Design review: a nanobody against a bacterial four helix bundle protein

The target is a four helix bundle protein from Bacteria, and the sequence used may be only one domain of it. The binder is a nanobody of 113 residues, numbered here sequentially along the chain. The structures came from modelling, and every statement about binding is a prediction obtained by scoring those modelled interfaces; nothing was measured.

Target sequence: MIYNLHMSETKESLEKRLKLFCFEIVKLTRSLPKTEENKIFGRQIIRSASSIGANYAEAVYGQTRQEFLHCMSISRKETNETLYWLEMILFVNPGYNIKINPLLEENKQILKIFISSIKTIHKNNSK

Starting binder sequence: QVQLVESGGGLVQPGRSLRLSCAASGYSISDYAMAWYRQAPGKQRELVASILATGSAGYADSVKGRFTISRDNGKNTVYLQMNSLKPEDTAVYYCNVLFGDYWGQGTQVTVSS

Co-folded model of the target and the binder:
Amino acid sequence: MIYNLHMSETKESLEKRLKLFCFEIVKLTRSLPKTEENKIFGRQIIRSASSIGANYAEAVYGQTRQEFLHCMSISRKETNETLYWLEMILFVNPGYNIKINPLLEENKQILKIFISSIKTIHKNNSK
Amino acid sequence: QVQLVESGGGLVQPGRSLRLSCAASGYSISDYAMAWYRQAPGKQRELVASILATGSAGYADSVKGRFTISRDNGKNTVYLQMNSLKPEDTAVYYCNVLFGDYWGQGTQVTVSS
Repeated sequence: MIYNLHMSETKESLEKRLKLFCFEIVKLTRSLPKTEENKIFGRQIIRSASSIGANYAEAVYGQTRQEFLHCMSISRKETNETLYWLEMILFVNPGYNIKINPLLEENKQILKIFISSIKTIHKNNSK
Repeated sequence: QVQLVESGGGLVQPGRSLRLSCAASGYSISDYAMAWYRQAPGKQRELVASILATGSAGYADSVKGRFTISRDNGKNTVYLQMNSLKPEDTAVYYCNVLFGDYWGQGTQVTVSS
């Protein structure tokens, strides 16, 4: 991989960050009242949040730039979906805004990381 | 034995600043989201600020722009910088892991003219 050395340092940091984000999402879902909508939204957000890190881990093992970019794009998509579920959980649990807000901010930062990384790969590809 | 010890409270005039510290022992905070809560007399404990392991922070509307939560994982410590203090900020301040159920003694902050 052309970016292996740089990706190696940021790769391990980002992999851990994505796992910690998912762990906080799991803790959030455990704290919610046991309503039907919270069960449904909780299942959805755990799937999407865990998929962010899983696809990123697969990206770093990719054999080609195209495989890497594909997996990164999936992680970006799952990051955006996780944001949607955080907003839905907040909508049906308005008393949780302060607990959810740091997760919303982290979700947005993670999204920016993936968008920027994908953009950088495309930029280097056109040189 | 896992402990979180709050310090840095005191009596201050409105408009002044205080910095609270929360020293953790018995475990590393570096992988945990941390938070500051406060409880005024006769009121329920409320979340004031939170910070994820990565540094992403959230704030109650009543303190946004005035308070800053930070962490120093190397010192196993969480801080709350409280600027432009108001009488309404008078409370006992507690730190904890985010979503935690165990509470220490806290540190008293009193803002009075």

The starting design sat on helical parts of the target, across two stretches: K16 to S31, and N97 to Q109. In CDR1, D31 formed a salt bridge with target K16 and lay against L20, while the backbone of A33 hydrogen-bonded to E24. In CDR2, L52 rested on P102, L103 and E106, and T54 touched R17 and hydrogen-bonded to E106. In CDR3, F99 covered K27, L28, S31 and K99. Framework residues L47 and A60 completed the contact, L47 against I98 and K99, and A60 against I98. In each round below, substitutions were made on the best design so far, called the reference.

1. The first round tested D31S + Y32L, both in CDR1. D31 held the salt bridge with target K16 and leaned on L20; Y32 had only slight contact with E24 and K27. The thing to know about D31S + Y32L is that it was predicted to weaken the interaction with the target. The model found no reliable placement for either new side chain, so the contacts cannot explain the result. One inference is that serine, short and uncharged, gave up the link to K16. The starting design remained the reference.

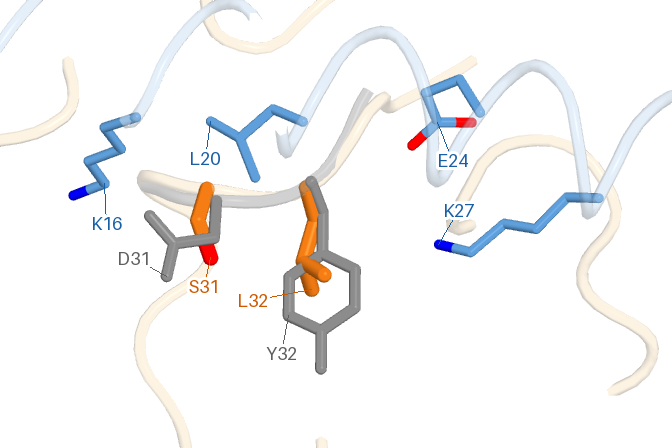
D31S + Y32L in close-up, with the old side chains in gray, the new ones in orange and target residues K16, L20, E24 and K27 in blue. In every panel, a dashed line is a polar contact in that particular model; only those that persist from model to model count as bonds in the text.

2. This round combined D31N, A53P and F99Y, one in each of CDR1, CDR2 and CDR3. D31 bridged to target K16 and touched L20, A53 had no steady contact, and F99 lay over K27, L28, S31 and K99. The D31N + A53P + F99Y variant was predicted to engage the target far more strongly than the reference did. N31 kept L20 and replaced the salt bridge with a hydrogen bond to K16, P53 gained contact with L20, and Y99 kept K27, S31 and K99 but not L28. Tyrosine may suit this site because it keeps the aromatic ring and adds a polar hydroxyl near two lysines, though the round does not separate the three changes. All three were carried forward.

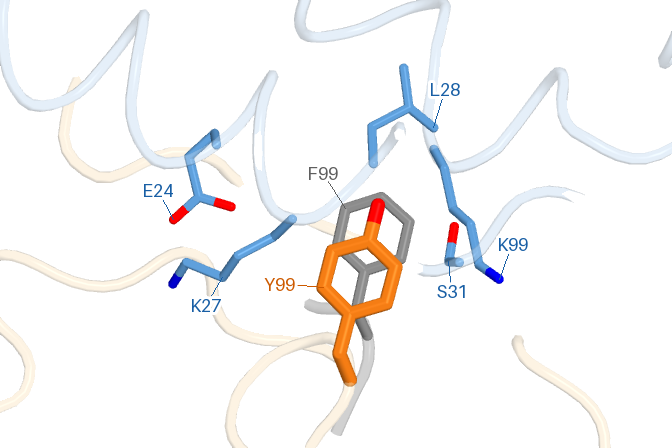
F99Y in close-up, with target residues E24, K27, L28, S31 and K99.

3. L52Y + Y59L changed two CDR2 positions. L52 was seated on target P102, L103 and E106, while Y59 only grazed N97 and I98. Owing to L52Y + Y59L, the complex was predicted to weaken greatly. Y52 still reached P102 and L103, added E24, and its side chain hydrogen-bonded to the backbone of K99; L59 grazed the same residues as before. Yet N31 lost its hydrogen bond to K16, and A33 lost its contacts with E24. The larger ring at 52 may have cost the CDR1 contacts more than it gained. The reference stood.

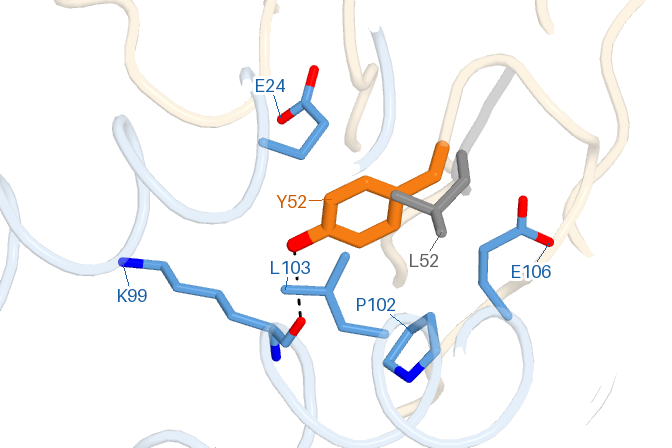
L52Y in close-up, with target residues E24, K99, P102, L103 and E106.

4. L52F + T54E again worked in CDR2. L52 covered target P102, L103 and E106; T54 touched R17 and E106 and hydrogen-bonded to E106. Should L52F + T54E be adopted, the prediction was that the target would be held much more weakly. The modelled binder moved to another part of the target, where F52 met T64, R65 and F68, and E54 touched T64 and shared a backbone-to-backbone hydrogen bond with Q63. A likely contributor is charge: a glutamate at 54 would have faced the like-charged E106 at the original site. The reference did not change.

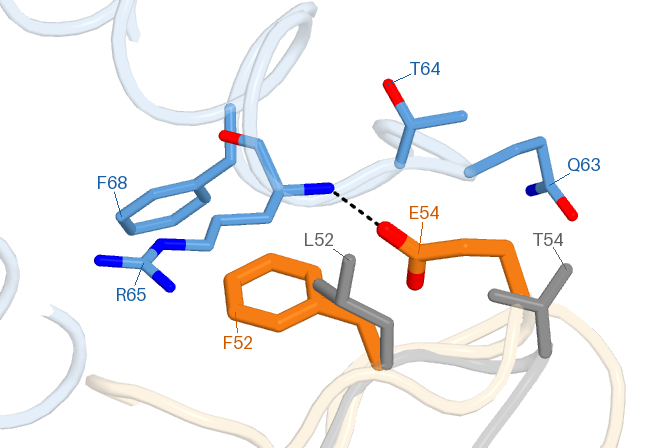
L52F + T54E in close-up, with the old binder laid onto the new pose and target residues Q63, T64, R65 and F68.

5. G58W + Y99W put a tryptophan in CDR2 and another in CDR3. G58 made only passing contact with target I98 and P102, whereas Y99 lay on K27, S31 and K99. Bearing the G58W + Y99W substitutions, the binder was predicted to bind the target far less strongly. Neither tryptophan could be placed with any certainty. Size is the plausible problem, since both side chains are much bulkier than those they replaced, but the round does not show which one mattered. The reference was kept.

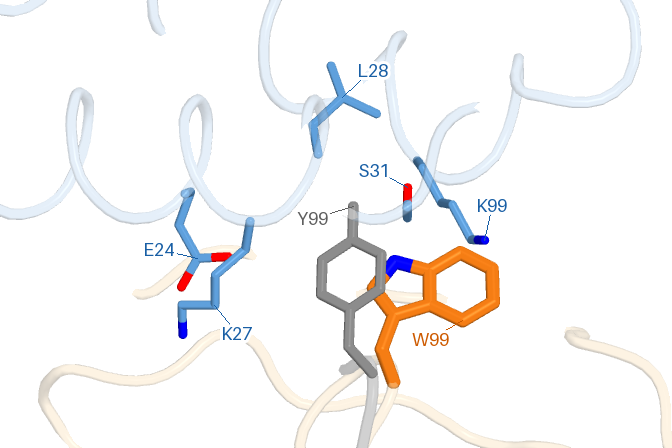
Y99W in close-up, with the variant laid onto the earlier design's pose and target residues E24, K27, L28, S31 and K99.

6. Y32D + A33N returned to CDR1. Y32 lightly brushed target E24 and K27, while A33 touched E24 and hydrogen-bonded to it through its backbone. Relative to the reference, Y32D + A33N made the binder a better predicted binder of the target. N33 still touched E24 and now hydrogen-bonded to it through its side chain, and the backbone of Y59 gained a hydrogen bond to N97. D32 had no steady contact, and P53 lost L20. The negative charge of D32 may still have suited a surface that includes K27, though the two changes were not separated. Both joined the reference.

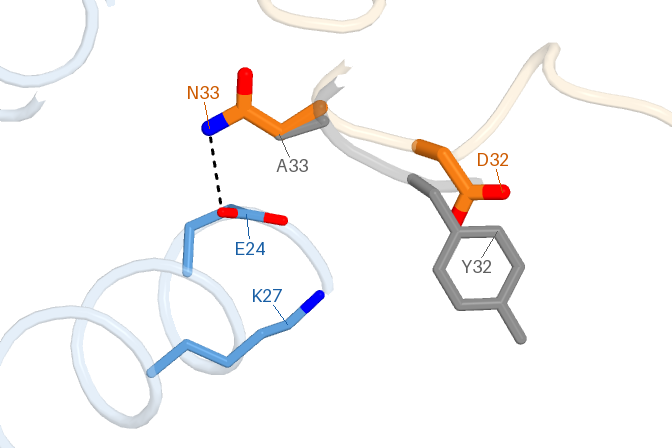
Y32D + A33N in close-up, with target residues E24 and K27.

7. L52I + L98M exchanged nonpolar residues in CDR2 and CDR3. L52 was set against target P102, L103 and E106, and L98 against K99. The thing to know about L52I + L98M is that it was predicted to leave the interaction with the target about as it was. I52 kept P102 and E106 but not L103, and M98 kept K99. Both swaps preserved a nonpolar side chain of similar size, which probably explains the small effect. Neither was carried forward.

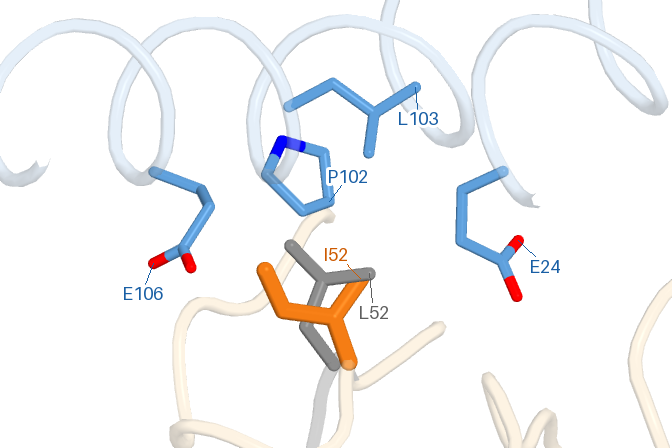
L52I in close-up, with target residues E24, P102, L103 and E106.

8. N31D + D32Q + Y99F made two changes in CDR1 and one in CDR3. N31 hydrogen-bonded to target K16 and touched L20, D32 had no steady contact, and Y99 covered K27, S31 and K99. The N31D + D32Q + Y99F variant was predicted to engage the target far less strongly than the reference did. None of the three new residues settled into a dependable position, so the contacts offer no explanation. D32Q removed a negative charge near K27, which may have contributed, but the round cannot isolate it. The reference stayed in place.

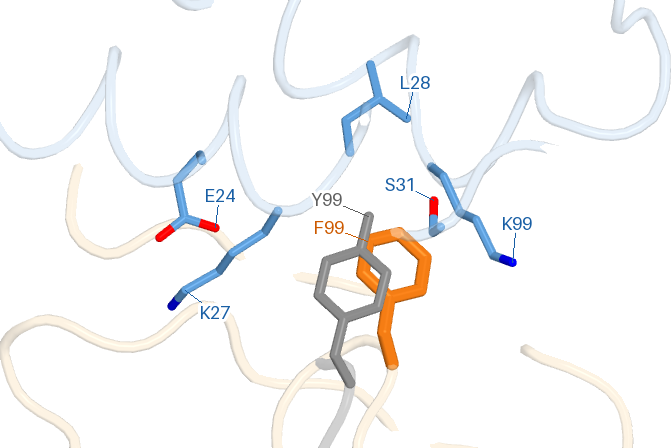
Y99F in close-up, with target residues E24, K27, L28, S31 and K99.

9. S50I + T54E + A57W all fell in CDR2. The side chain of S50 hydrogen-bonded to the backbone of target I98, T54 touched and hydrogen-bonded to E106, and A57 had marginal contact with P102. Owing to S50I + T54E + A57W, the complex was predicted to weaken greatly. The model gave no trustworthy arrangement for the new residues. Isoleucine cannot make the side-chain hydrogen bond that serine made, a probable loss, though any of the three could have been responsible. The reference was unchanged.

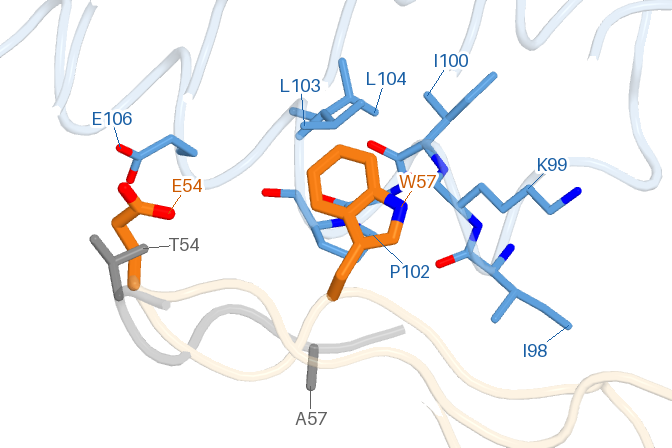
T54E + A57W in close-up, with the variant laid onto the earlier design's pose and target residues including I98, K99, P102, L103 and E106.

10. N33A + G58S + Y99V touched all three CDRs. N33 contacted target E24 and hydrogen-bonded to it, G58 skimmed I98 and P102, and Y99 lay on K27, S31 and K99. Should N33A + G58S + Y99V be adopted, the prediction was that the target would be held much more weakly. No new contacts could be assigned with confidence. Valine at 99 gave up both the aromatic ring and the hydroxyl, a reasonable suspect but not an isolated one. The reference held.

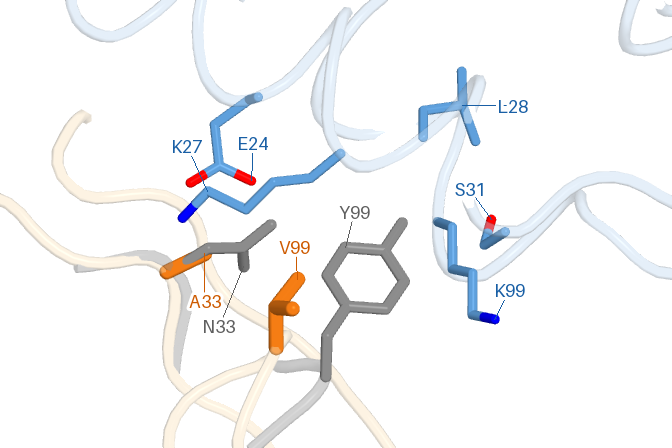
N33A + Y99V in close-up, with the variant laid onto the earlier design's pose and target residues E24, K27, L28, S31 and K99.

11. L52I + T54S made two modest changes in CDR2. L52 met target P102, L103 and E106; T54 touched E106 and hydrogen-bonded to it. Bearing the L52I + T54S substitutions, the binder was predicted to bind the target with about the same strength. I52 kept P102 and E106, S54 kept the hydrogen bond to E106, and P53 regained L20. Serine retains threonine's hydroxyl, which probably explains why the change at 54 was tolerated. The reference was not replaced.

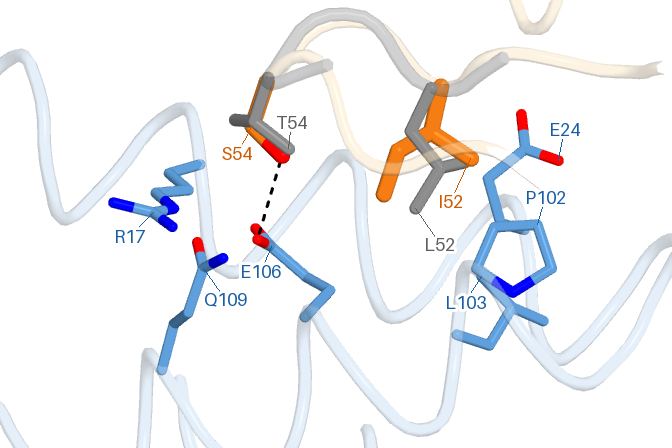
L52I + T54S in close-up, with target residues R17, E24, P102, L103, E106 and Q109.

12. L52T + G58P also stayed in CDR2. L52 covered target P102, L103 and E106, and G58 came only fleetingly near I98 and P102. Relative to the reference, L52T + G58P made the binder a far poorer predicted binder of the target. The new side chains had no reliable modelled position. Threonine is smaller and more polar than leucine, so it was probably a poorer match for P102 and L103, although G58P may have done the damage instead. The reference persisted.

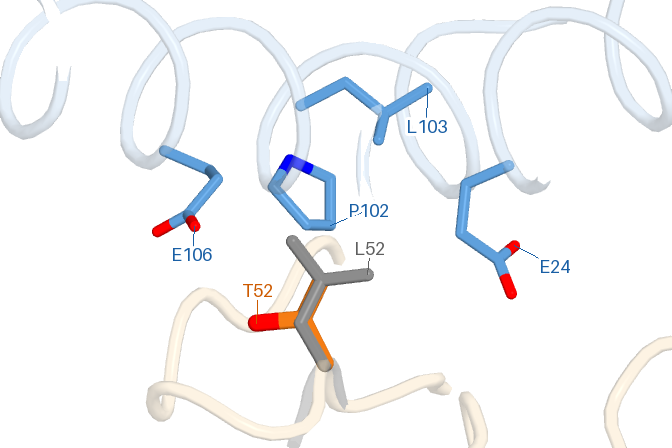
L52T in close-up, with the variant laid onto the earlier design's pose and target residues E24, P102, L103 and E106.

13. N31K + N33E + L52F joined two charged residues in CDR1 to a ring in CDR2. N31 hydrogen-bonded to target K16 and touched L20, N33 touched and hydrogen-bonded to E24, and L52 sat over P102, L103 and E106. The thing to know about N31K + N33E + L52F is that it was predicted to weaken the interaction with the target greatly. The new contacts remained unresolved. Like charges probably hurt, with K31 placed near K16 and E33 near E24, but L52F could also have contributed. The reference was retained.

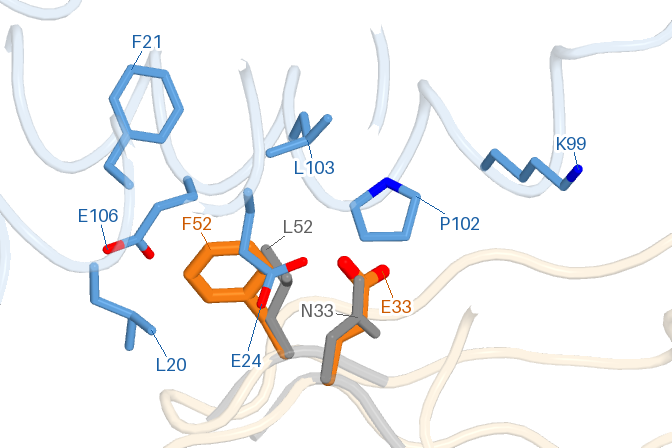
N33E + L52F in close-up, with target residues L20, F21, E24, K99, P102, L103 and E106.

14. L52I + G100T changed CDR2 and CDR3. L52 was placed against target P102, L103 and E106, while G100 had no steady contact. The L52I + G100T variant was predicted to engage the target more strongly than the reference did. I52 kept all three contacts and added E24; T100 still touched nothing steadily, and Y59 lost its backbone hydrogen bond to N97. Because L52I had twice come out level alongside other changes, G100T may have helped, perhaps by making the loop less flexible than glycine allows. That remains unproven. Both substitutions entered the reference.

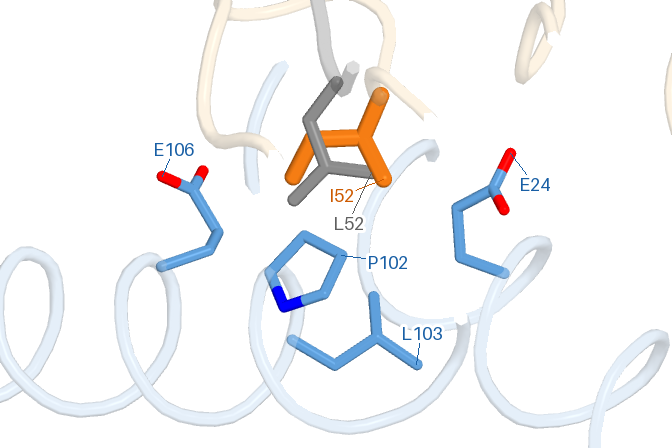
L52I in close-up, with target residues E24, P102, L103 and E106.

15. N31D + N33A + I52L restored the starting residues at three positions. N31 touched target L20, N33 touched and hydrogen-bonded to E24, and I52 met E24, P102, L103 and E106. Owing to N31D + N33A + I52L, the complex was predicted to stay about as strong as before. D31 formed a salt bridge with K16 and kept L20, the backbone of A33 hydrogen-bonded to E24, and L52 kept all four contacts of I52. Elsewhere, D32 gained a salt bridge with K27 and T54 touched E106. The new charge pairs may have offset the loss of N33's side-chain hydrogen bond. The reference remained as it was.

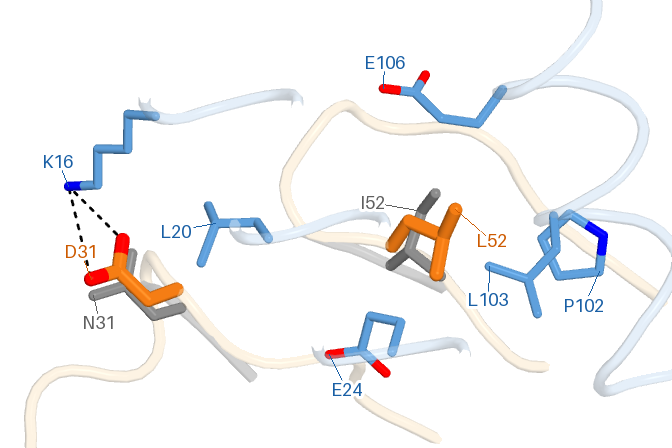
N31D + I52L in close-up, with target residues K16, L20, E24, P102, L103 and E106.

16. I52Y + Y99H changed a central residue in each of CDR2 and CDR3. I52 was lodged against target E24, P102, L103 and E106, and Y99 against K27, S31 and K99. Should I52Y + Y99H be adopted, the prediction was that the target would be held much more weakly. Neither residue was modelled in a dependable position. Tyrosine is much larger than isoleucine and may not have fitted at 52, but the share due to Y99H is unknown. The reference was left standing.

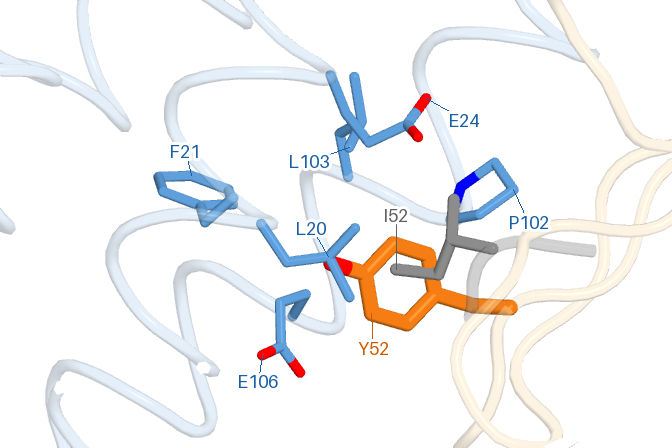
I52Y in close-up, with target residues L20, F21, E24, P102, L103 and E106.

The best design overall was therefore the one from round 14. It differed from the start by D31N, Y32D, A33N, L52I, A53P, F99Y and G100T, and was predicted to bind far more strongly than the starting design.

Final binder sequence: QVQLVESGGGLVQPGRSLRLSCAASGYSISNDNMAWYRQAPGKQRELVASIIPTGSAGYADSVKGRFTISRDNGKNTVYLQMNSLKPEDTAVYYCNVLYTDYWGQGTQVTVSS

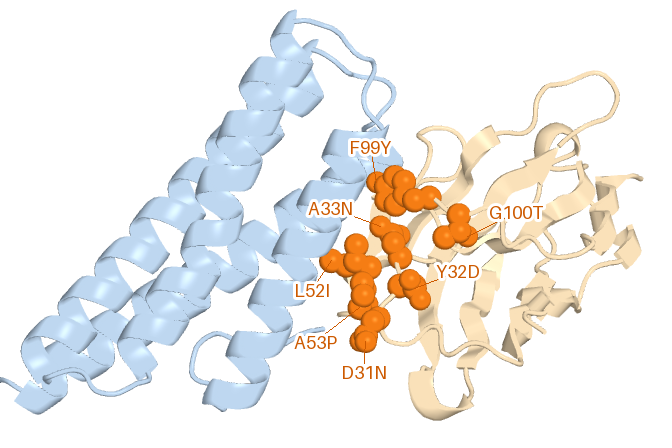
The whole final complex, with the target in pale blue, the binder in pale orange and the side chains that differ from the start as orange spheres.

What this target wants from a binder, as far as the predictions go, is a compact nonpolar center with well-matched polar contacts around it. Position 52 carried the center, against target P102, L103 and E106. Leucine and isoleucine were interchangeable there within the resolution of these rounds, while tyrosine, phenylalanine and threonine appeared only in variants predicted to be far weaker, always with other changes. At 99, facing K27, S31 and K99, the predictions favor tyrosine. Tryptophan, phenylalanine, valine and histidine all came with large predicted losses, but none was tested alone.

Around that center, charge and hydrogen bonding mattered. Position 54 favors a small hydroxyl residue, threonine or serine, to meet E106; glutamate there accompanied two large losses. Position 31 accepted asparagine or aspartate near K16, and position 33 accepted asparagine or alanine near E24. Lysine at 31 and glutamate at 33 risk like-charge repulsion, though they were tried only together and with L52F. Aspartate at 32 looks favorable near K27. S50 is worth keeping for its side-chain hydrogen bond to the backbone of I98.

The remaining advice is more tentative. Position 98 tolerated leucine or methionine. The predictions favor leaving G58 alone, since tryptophan, serine and proline there all came with large losses, and avoiding bulk at 57. Proline at 53 and threonine at 100 arrived in improved combinations, so they are reasonable to keep, but their separate contributions remain unknown.